The starting design was an antibody Fv, modelled against an ABM domain-containing protein from Streptomyces. Its heavy-chain and light-chain loops sat across a patch of target loops and the adjoining strands and helices.

Target: MEEHFVWVTTRRLRPGTLEEFERAWRPATYPQGLLRSYAYWSDDGQEVTGVSFWTSREACDAWRGSEPEAQRRAAMAPYVVEEREGFYRGRELAAPQR

Starting design: VH: EVQLVQSGAEVKKPGASVKVSCKASGYTFTDYFMHWVRQAPGQGLEWIGGIDPKDGFTKYRQKFQGRVTMTADTSTSTVYMELSSLRSEDTAVYYCARERFIPSSKSVAIYLDVWGQGTLVTVSS VL: DVQVTQSPSSLSASVGDRVTITCRSSQSFSTYPGYRPLSWYLHKPGKAPQLLIYEASKRASGVPDRFSGSGSGTDFTLTISSLQPEDFATYYCMQHYVGTYTFGQGTKVEIK

Predicted complex (target, then binder):
């Protein structure tokens, strides 16, 4: 099975700031080694989870330590009241055929 | 005319709990986060945590996690802070403070603009 | 966690003096325009803290012009251009980051 390095972030937002947060959250460029990313939000729009798949831990760590990522985190910070992150090995599960 | 009025001084023994109240007036209670800050004798200001009165969301400084509980009663526009397992180093003046949050496309302002008068909590054997 | 260090811890000054207090944060914001989450508070014994400056440089309502704030990145300054008798107090900087507040240890300004 093909496995990738997975970085998961979950952030709780100040009420009514999803639009401002999303503008800050969206990357200006895609990092080297990023394969895929997904965004999820709760029904009330107050919790946002990002899931990203990477070629390697090293590629993800290089991005997480980069200046563009530091700027992105600073831009998000005013709208966030709590954040957590996790690191995993993950794979895409098989979909039913047809 | 925005005001935060706190409950009176408390004297407690080690191991007890204390619950301090902060009643808000002059503004829409559920529109603003409320925070608690303390000052022990001879020490500086220390942030304890905060609460969103709208839905009860709380965030606490890690050193208080497990000992502090903040609640809000929207019917009386009052927030409460309860601190359990009291120690002598918890002797302090406890303040509530309203958070101002002003988002805009150009800038974001976050600060504590209105403070309660303070509540002295003394923990002694 | 964000750490905030104030200097000096105390100072003695006369009425009319120019006073400068510095605050250093472990978290830099110099690369994000429009977000400088540092504020300054005045605190006198027996009274509630009072907001002086927000967003590093903006005076709160009713705060005299002699108070000014400046700085960016990790280094911030509160200046009192001409110290008045009512300005003898302890001053705190405070930084917000991701729902958390951190105060500096305070600077006590005493009359000479």
């Amino acid at each position: 099975m093909e496995e990738h390095f997975v970085w998961v972030t979950t952030r709780r937002l100040r009420p009514g700031t999803l639009e401002e947060f999303e503008r800050a959250w969206r990357p200006a460029t895609y990092p080297q080694g990023l394969l895929r990313s997904y965004a999820y939000w709760s029904d009330d729009g107050q919790e946002v989870t990002g899931v990203s798949f990477w070629t390697s831990r090293e590629a993800c760590d290089a991005w997480r330590g980069s200046e563009p990522e530091a700027q992105r985190r600073a831009a998000m910070a005013p709208y966030v009241v709590e954040e957590r992150e996790g690191f995993y090995r993950g794979r895409e599960l098989a979909a039913p055929q047809r | 005319e925005v005001q935060l009025v706190q409950s009176g001084a408390e004297v407690k023994k080690p191991g007890a709990s204390v619950k301090v109240s902060c009643k808000a007036s002059g503004y829409t209670f559920t529109d603003y986060f409320m925070h608690w800050v303390r000052q022990a004798p001879g020490q500086g200001l220390e942030w304890i945590g905060g609460i969103d009165p709208k839905d009860g969301f709380t965030k606490y400084r890690q050193k208080f996690q497990g000992r502090v509980t903040m609640t809000a009663d929207t019917s009386t526009s009052t927030v409460y802070m309860e601190l359990s397992s009291l120690r002598s180093e918890d002797t302090a003046v406890y303040y509530c403070a309203r958070e101002r949050f002003i988002p805009s496309s150009k800038s974001v302002a976050i600060y504590l603009d209105v403070w309660g008068q303070g509540t002295l909590v003394t923990v002694s054997s | 966690d964000v750490q905030v260090t104030q200097s000096p811890s105390s100072l003695s000054a006369s009425v009319g003096d120019r006073v400068t207090i510095t605050c250093r944060s472990s978290q830099s914001f110099s690369t994000y325009p429009g977000y400088r989450p540092l504020s300054w508070y005045l605190h006198k014994p027996g009274k509630a803290p009072q907001l002086l400056i927000y967003e590093a440089s903006k005076r709160a309502s009713g705060v005299p012009d002699r108070f000014s704030g400046s700085g960016s990145g990790t280094d911030f300054t509160l200046t009192i251009s001409s110290l008045q008798p009512e300005d003898f107090a302890t001053y705190y900087c405070m930084q917000h980051y991701v729902g958390t507040y951190t105060f500096g240890q305070g600077t006590k300004v005493e009359i000479k």

All structures and effects came from computation, not experiment. Numbering is sequential along each chain, and residues without a chain label belong to the target.

Heavy-chain D55 and E99 formed salt bridges with R12 and R14, respectively, amid packing by heavy-chain F33, F57 and F101. Heavy-chain V108 and I110 and light-chain Y35 gathered around P78, while heavy-chain K59 and light-chain G99 hydrogen-bonded to the target backbone.

## Round 1: heavy-chain F101->R

Arginine replaced heavy-chain F101, which lay in CDR-H3 against R14, T17 and Y79. For this variant, the predicted strength of binding shrank sharply. No reliable pose emerged, plausibly because a positive charge had replaced the ring beside the positive R14.

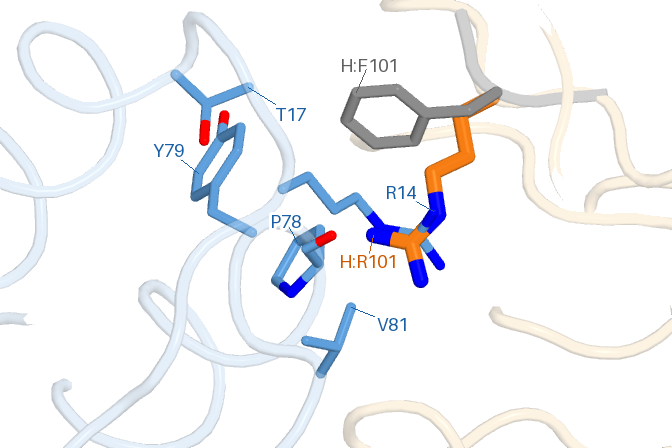
Heavy-chain F101->R is overlaid on the parent pose, with the old side chain gray, the new one orange, and target R14, T17 and Y79 among the blue residues. Throughout, dashed lines are the polar contacts of just the one model drawn; the discussion ignores those that don't recur across predictions.

## Round 2: heavy-chain F101->L

The same ring was exchanged for leucine. The variant behaved in the model as a compromised binder. Leucine reached only R14, suggesting that a smaller hydrophobic group could not also span T17 and Y79.

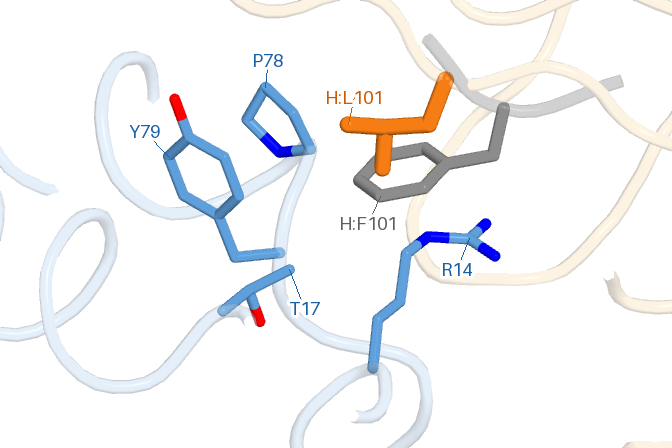
Heavy-chain F101->L is shown with R14, T17, P78 and Y79.

## Round 3: heavy-chain F57->D

In CDR-H2, heavy-chain F57, which rested on R12, V81 and E82, became aspartate. The computed outcome was essentially no change, and the parent sequence stayed. The aspartate paired with R12 while heavy-chain D55 lost that pairing, so one salt bridge seemed merely to replace another.

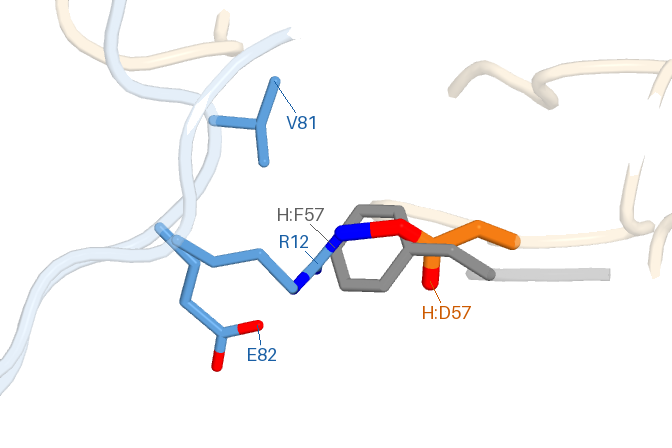
Heavy-chain F57->D is shown with R12, V81 and E82.

## Round 4: heavy-chain F33->M

Heavy-chain F33 in CDR-H1 leaned on P15 and V81. Given methionine there, the model expected diminished binding. Methionine only grazed R14 and V81, and its flexible chain probably failed to reproduce the ring's packing.

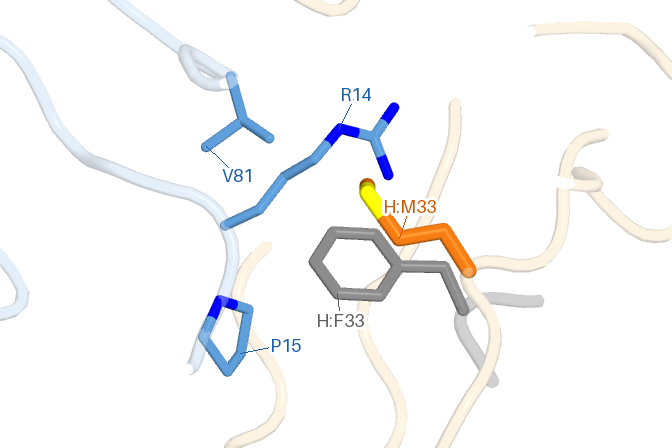
Heavy-chain F33->M is shown with R14, P15 and V81.

## Round 5: heavy-chain F33->L

Leucine next replaced the ring lying on P15 and V81. Relative to the parent sequence, this made the Fv a poorer predicted binder. The complex could not be placed with confidence, leaving no contacts to explain the decline.

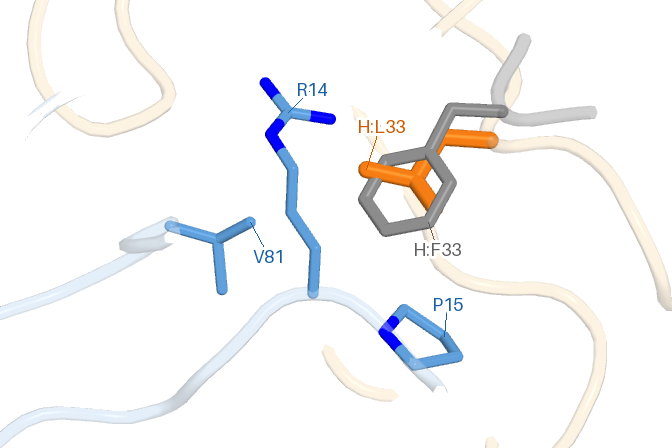
Heavy-chain F33->L is shown with R14, P15 and V81.

## Round 6: heavy-chain D55->Y

Heavy-chain D55, the CDR-H2 partner of R12, became tyrosine. Carrying this change, the Fv formed a modelled interaction that roughly matched that of the parent sequence, which was retained. Tyrosine settled against P15 and Q46, perhaps offsetting the lost salt bridge.

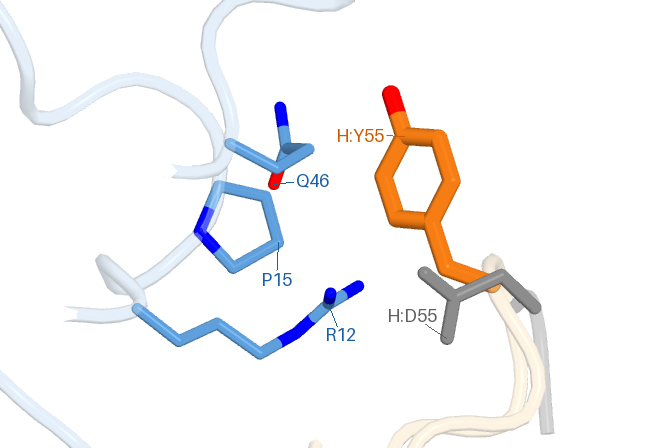
Heavy-chain D55->Y is shown with R12, P15 and Q46.

## Round 7: light-chain G99->P

Light-chain G99 in CDR-L3 shared a backbone hydrogen bond with V80. For the proline variant, predicted binding strength fell steeply, and no dependable pose was found. Proline lacks an amide hydrogen and restricts the backbone, so it may have distorted a loop lying close against the target.

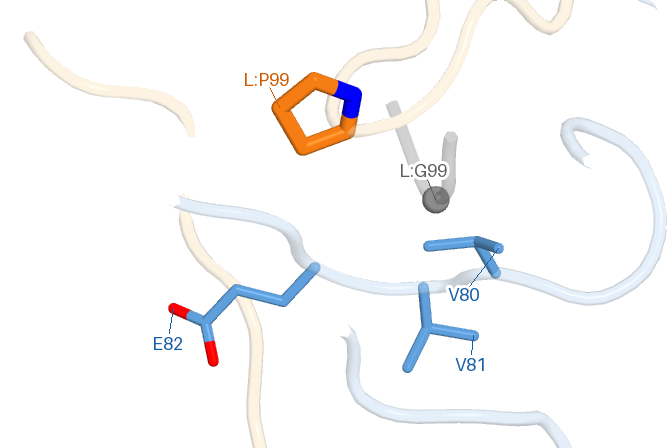
Light-chain G99->P is overlaid on the parent pose beside V80, V81 and E82.

## Round 8: light-chain V98->Y

The neighbouring light-chain V98 touched A77, V80, E82 and E83. The tyrosine variant behaved in the model as an improved binder and became the parent sequence. Tyrosine kept all but E82, extended to R73 and M76, and hydrogen-bonded to the R73 backbone. The gain probably came from a ring long enough to reach along the helix, with a hydroxyl to anchor it.

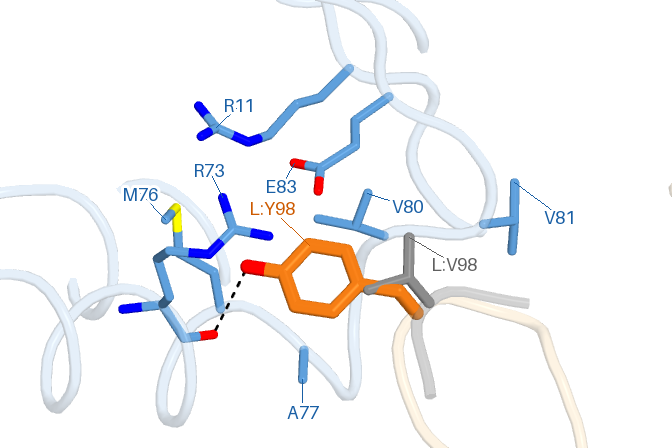
Light-chain V98->Y is shown with R73, M76, A77, V80 and E83.

## Round 9: changes in four loops

Heavy-chain F33->V, D55->Y and F101->E were combined with light-chain Y98->L. These removed, respectively, a ring on P15 and V81, the acid paired with R12, the ring over R14, T17 and Y79, and the anchor to R73. The predicted outcome was a severe decline. With no trustworthy pose, no single change could be blamed, although losing three aromatic contacts at once was a plausible cause.

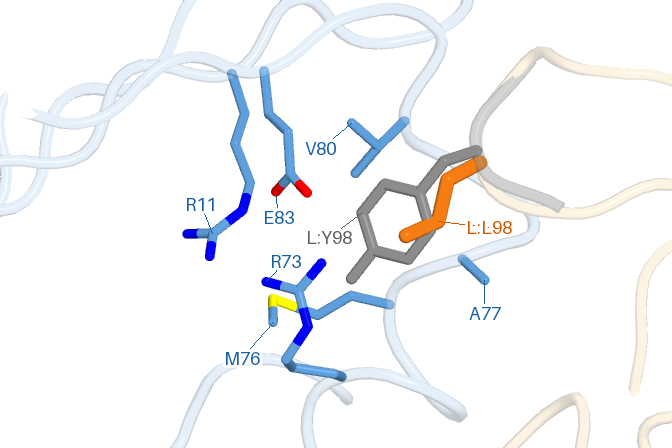
Light-chain Y98->L is overlaid on the parent pose beside R73, M76, A77, V80 and E83.

## Round 10: changes in both chains

Heavy-chain M34->I, F57->D and P103->K accompanied light-chain G99->A. Of the old heavy-chain residues, M34 in CDR-H1 had no lasting target contact, F57 covered R12, V81 and E82, and P103 in CDR-H3 brushed E20. Light-chain G99 bonded to the V80 backbone. Given all four changes, the model expected improved binding, and they were carried forward.

Heavy-chain K103 formed a salt bridge with E20, lay against T17 and hydrogen-bonded to the G16 backbone. Heavy-chain D57 took over R12 from heavy-chain D55, light-chain A99 traded the backbone bond for packing against V81, and heavy-chain I34 still made no steady contact. Heavy-chain F33 shifted from P15 to R14, and heavy-chain V108 lost Y79. The lysine's contacts offered one possible explanation, but this round did not separate the contributions.

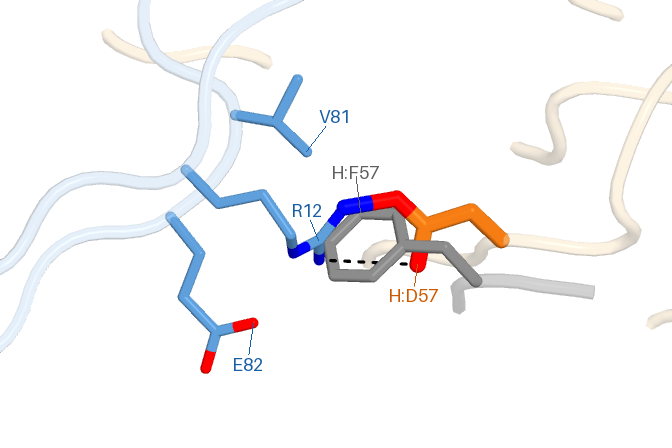
Heavy-chain F57->D is shown with R12, V81 and E82.

## Round 11: heavy-chain V108->T

Heavy-chain V108 in CDR-H3 rested on P78. Relative to the parent sequence, threonine made the Fv a poorer predicted binder. It kept P78 and added a hydrogen bond to Y79, which may not have repaid the cost of stripping water from a hydroxyl in a largely nonpolar contact.

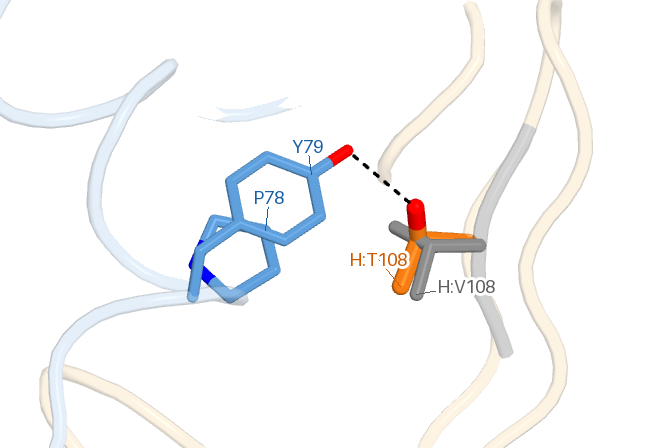
Heavy-chain V108->T is shown with P78 and Y79.

## Round 12: heavy-chain K103->D

Heavy-chain K103 engaged G16, T17 and E20. Carrying aspartate instead, the Fv formed a modelled interaction far weaker than that of the parent sequence. Aspartate touched Y79 but lost the lysine's bonds and sat near the negative E20, probably turning attraction into repulsion.

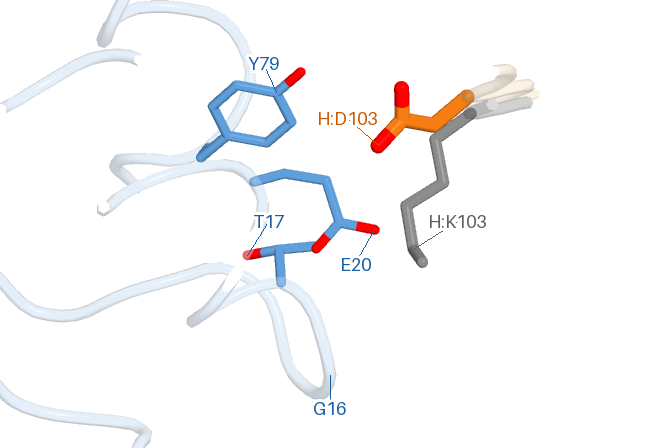
Heavy-chain K103->D is shown with G16, T17, E20 and Y79.

## Round 13: heavy-chain F33->G

By now, heavy-chain F33 leaned only on R14. For the glycine variant, predicted binding strength persisted, and the parent sequence stayed. Glycine made no stable contact, suggesting that the ring contributed little in this setting, unlike in the starting design.

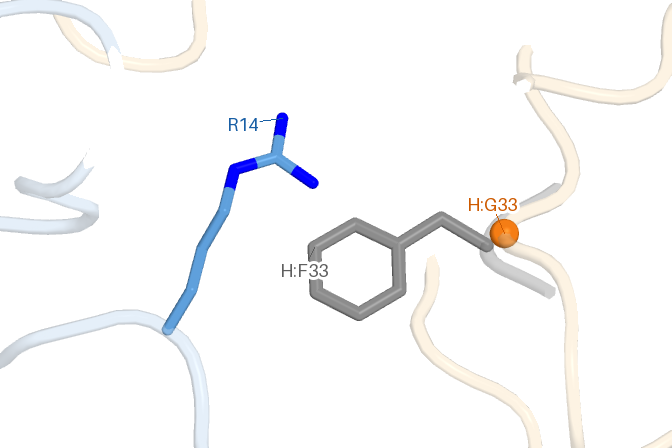
Heavy-chain F33->G is shown with R14.

## Round 14: heavy-chain F101->S

Serine replaced heavy-chain F101, which still covered R14, T17 and Y79. The variant behaved in the model as a badly compromised binder, without a convincing pose. A small polar side chain presumably left that surface uncovered.

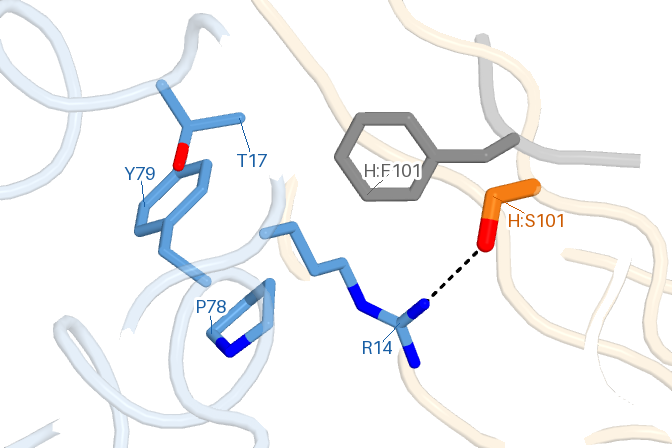
Heavy-chain F101->S is shown with R14, T17, P78 and Y79.

## Round 15: heavy-chain F33->W

Heavy-chain F33, lying against R14, was changed to tryptophan. The computed outcome was an improvement, and the variant became the parent sequence. Tryptophan contacted V81 instead of R14, so its larger ring may have found a better hydrophobic fit.

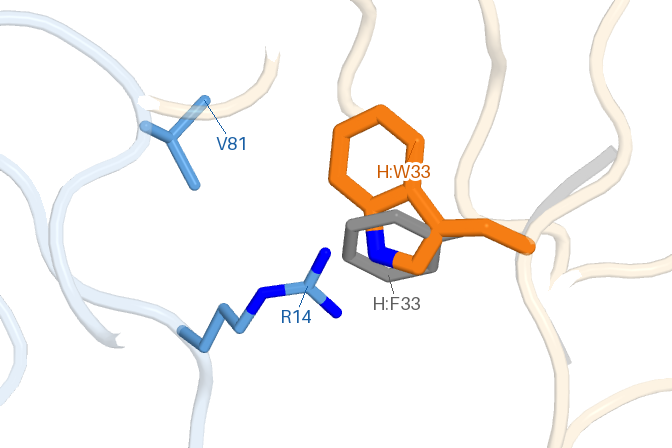
Heavy-chain F33->W is shown with R14 and V81.

## Round 16: two changes per chain

Heavy-chain D57->F and K103->G removed the partners of R12 and E20. Alongside them, light-chain H96->F replaced a CDR-L3 residue skimming R14, A77 and P78, and light-chain Y98->F removed the hydroxyl near R73. Given these changes, the model expected greatly diminished binding. No pose was reliable. The loss of several polar bonds was a likely cause, though the individual effects were unresolved.

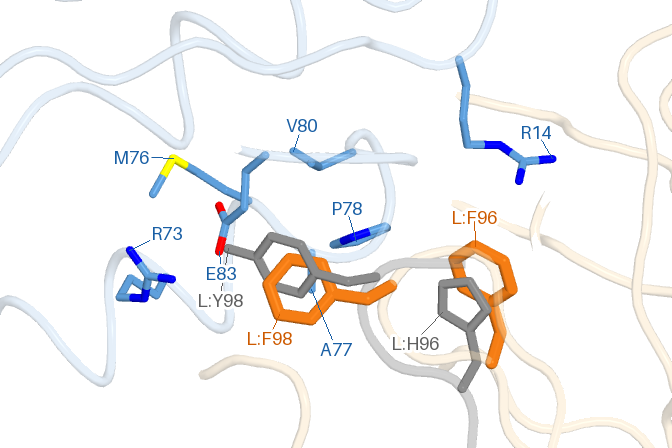
Light-chain Y98->F and H96->F are shown with R14, R73, A77, P78, V80 and E83.

## The final design

The best design was that of round 15, predicted to bind far better than the start and with a confidently modelled interface. It carried heavy-chain F33->W, M34->I, F57->D and P103->K, with light-chain V98->Y and G99->A.

Final design: VH: EVQLVQSGAEVKKPGASVKVSCKASGYTFTDYWIHWVRQAPGQGLEWIGGIDPKDGDTKYRQKFQGRVTMTADTSTSTVYMELSSLRSEDTAVYYCARERFIKSSKSVAIYLDVWGQGTLVTVSS VL: DVQVTQSPSSLSASVGDRVTITCRSSQSFSTYPGYRPLSWYLHKPGKAPQLLIYEASKRASGVPDRFSGSGSGTDFTLTISSLQPEDFATYYCMQHYYATYTFGQGTKVEIK

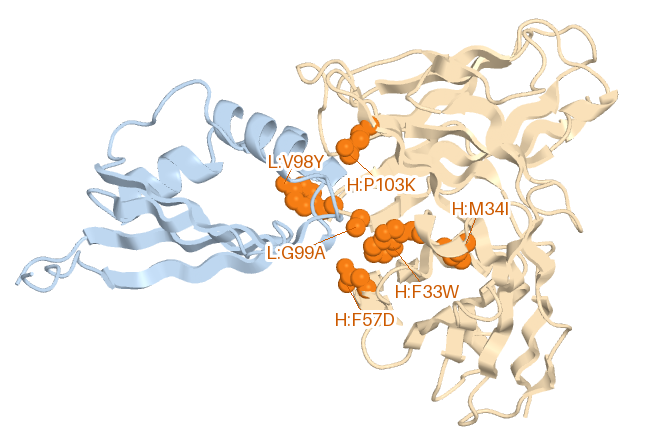
The final complex is shown with the target pale blue, the binder pale orange and the changed side chains as orange spheres.

The predictions favored three aromatic side chains: heavy-chain F101 across R14, T17 and Y79, heavy-chain W33 on V81, and light-chain Y98 reaching the R73 backbone. Around these they favored complementary charges, with heavy-chain D57 and E99 facing R12 and R14, and heavy-chain K103 and K59 facing E20 and E82. P78 was best served by hydrophobic packing from heavy-chain V108 and I110 and light-chain Y35.

They disfavored every nonaromatic replacement tried at heavy-chain 101, an acid at heavy-chain 103, proline at light-chain 99 and, in the starting design, methionine or leucine at heavy-chain 33. At heavy-chain 108, they preferred nonpolar valine even to a threonine that offered an extra hydrogen bond.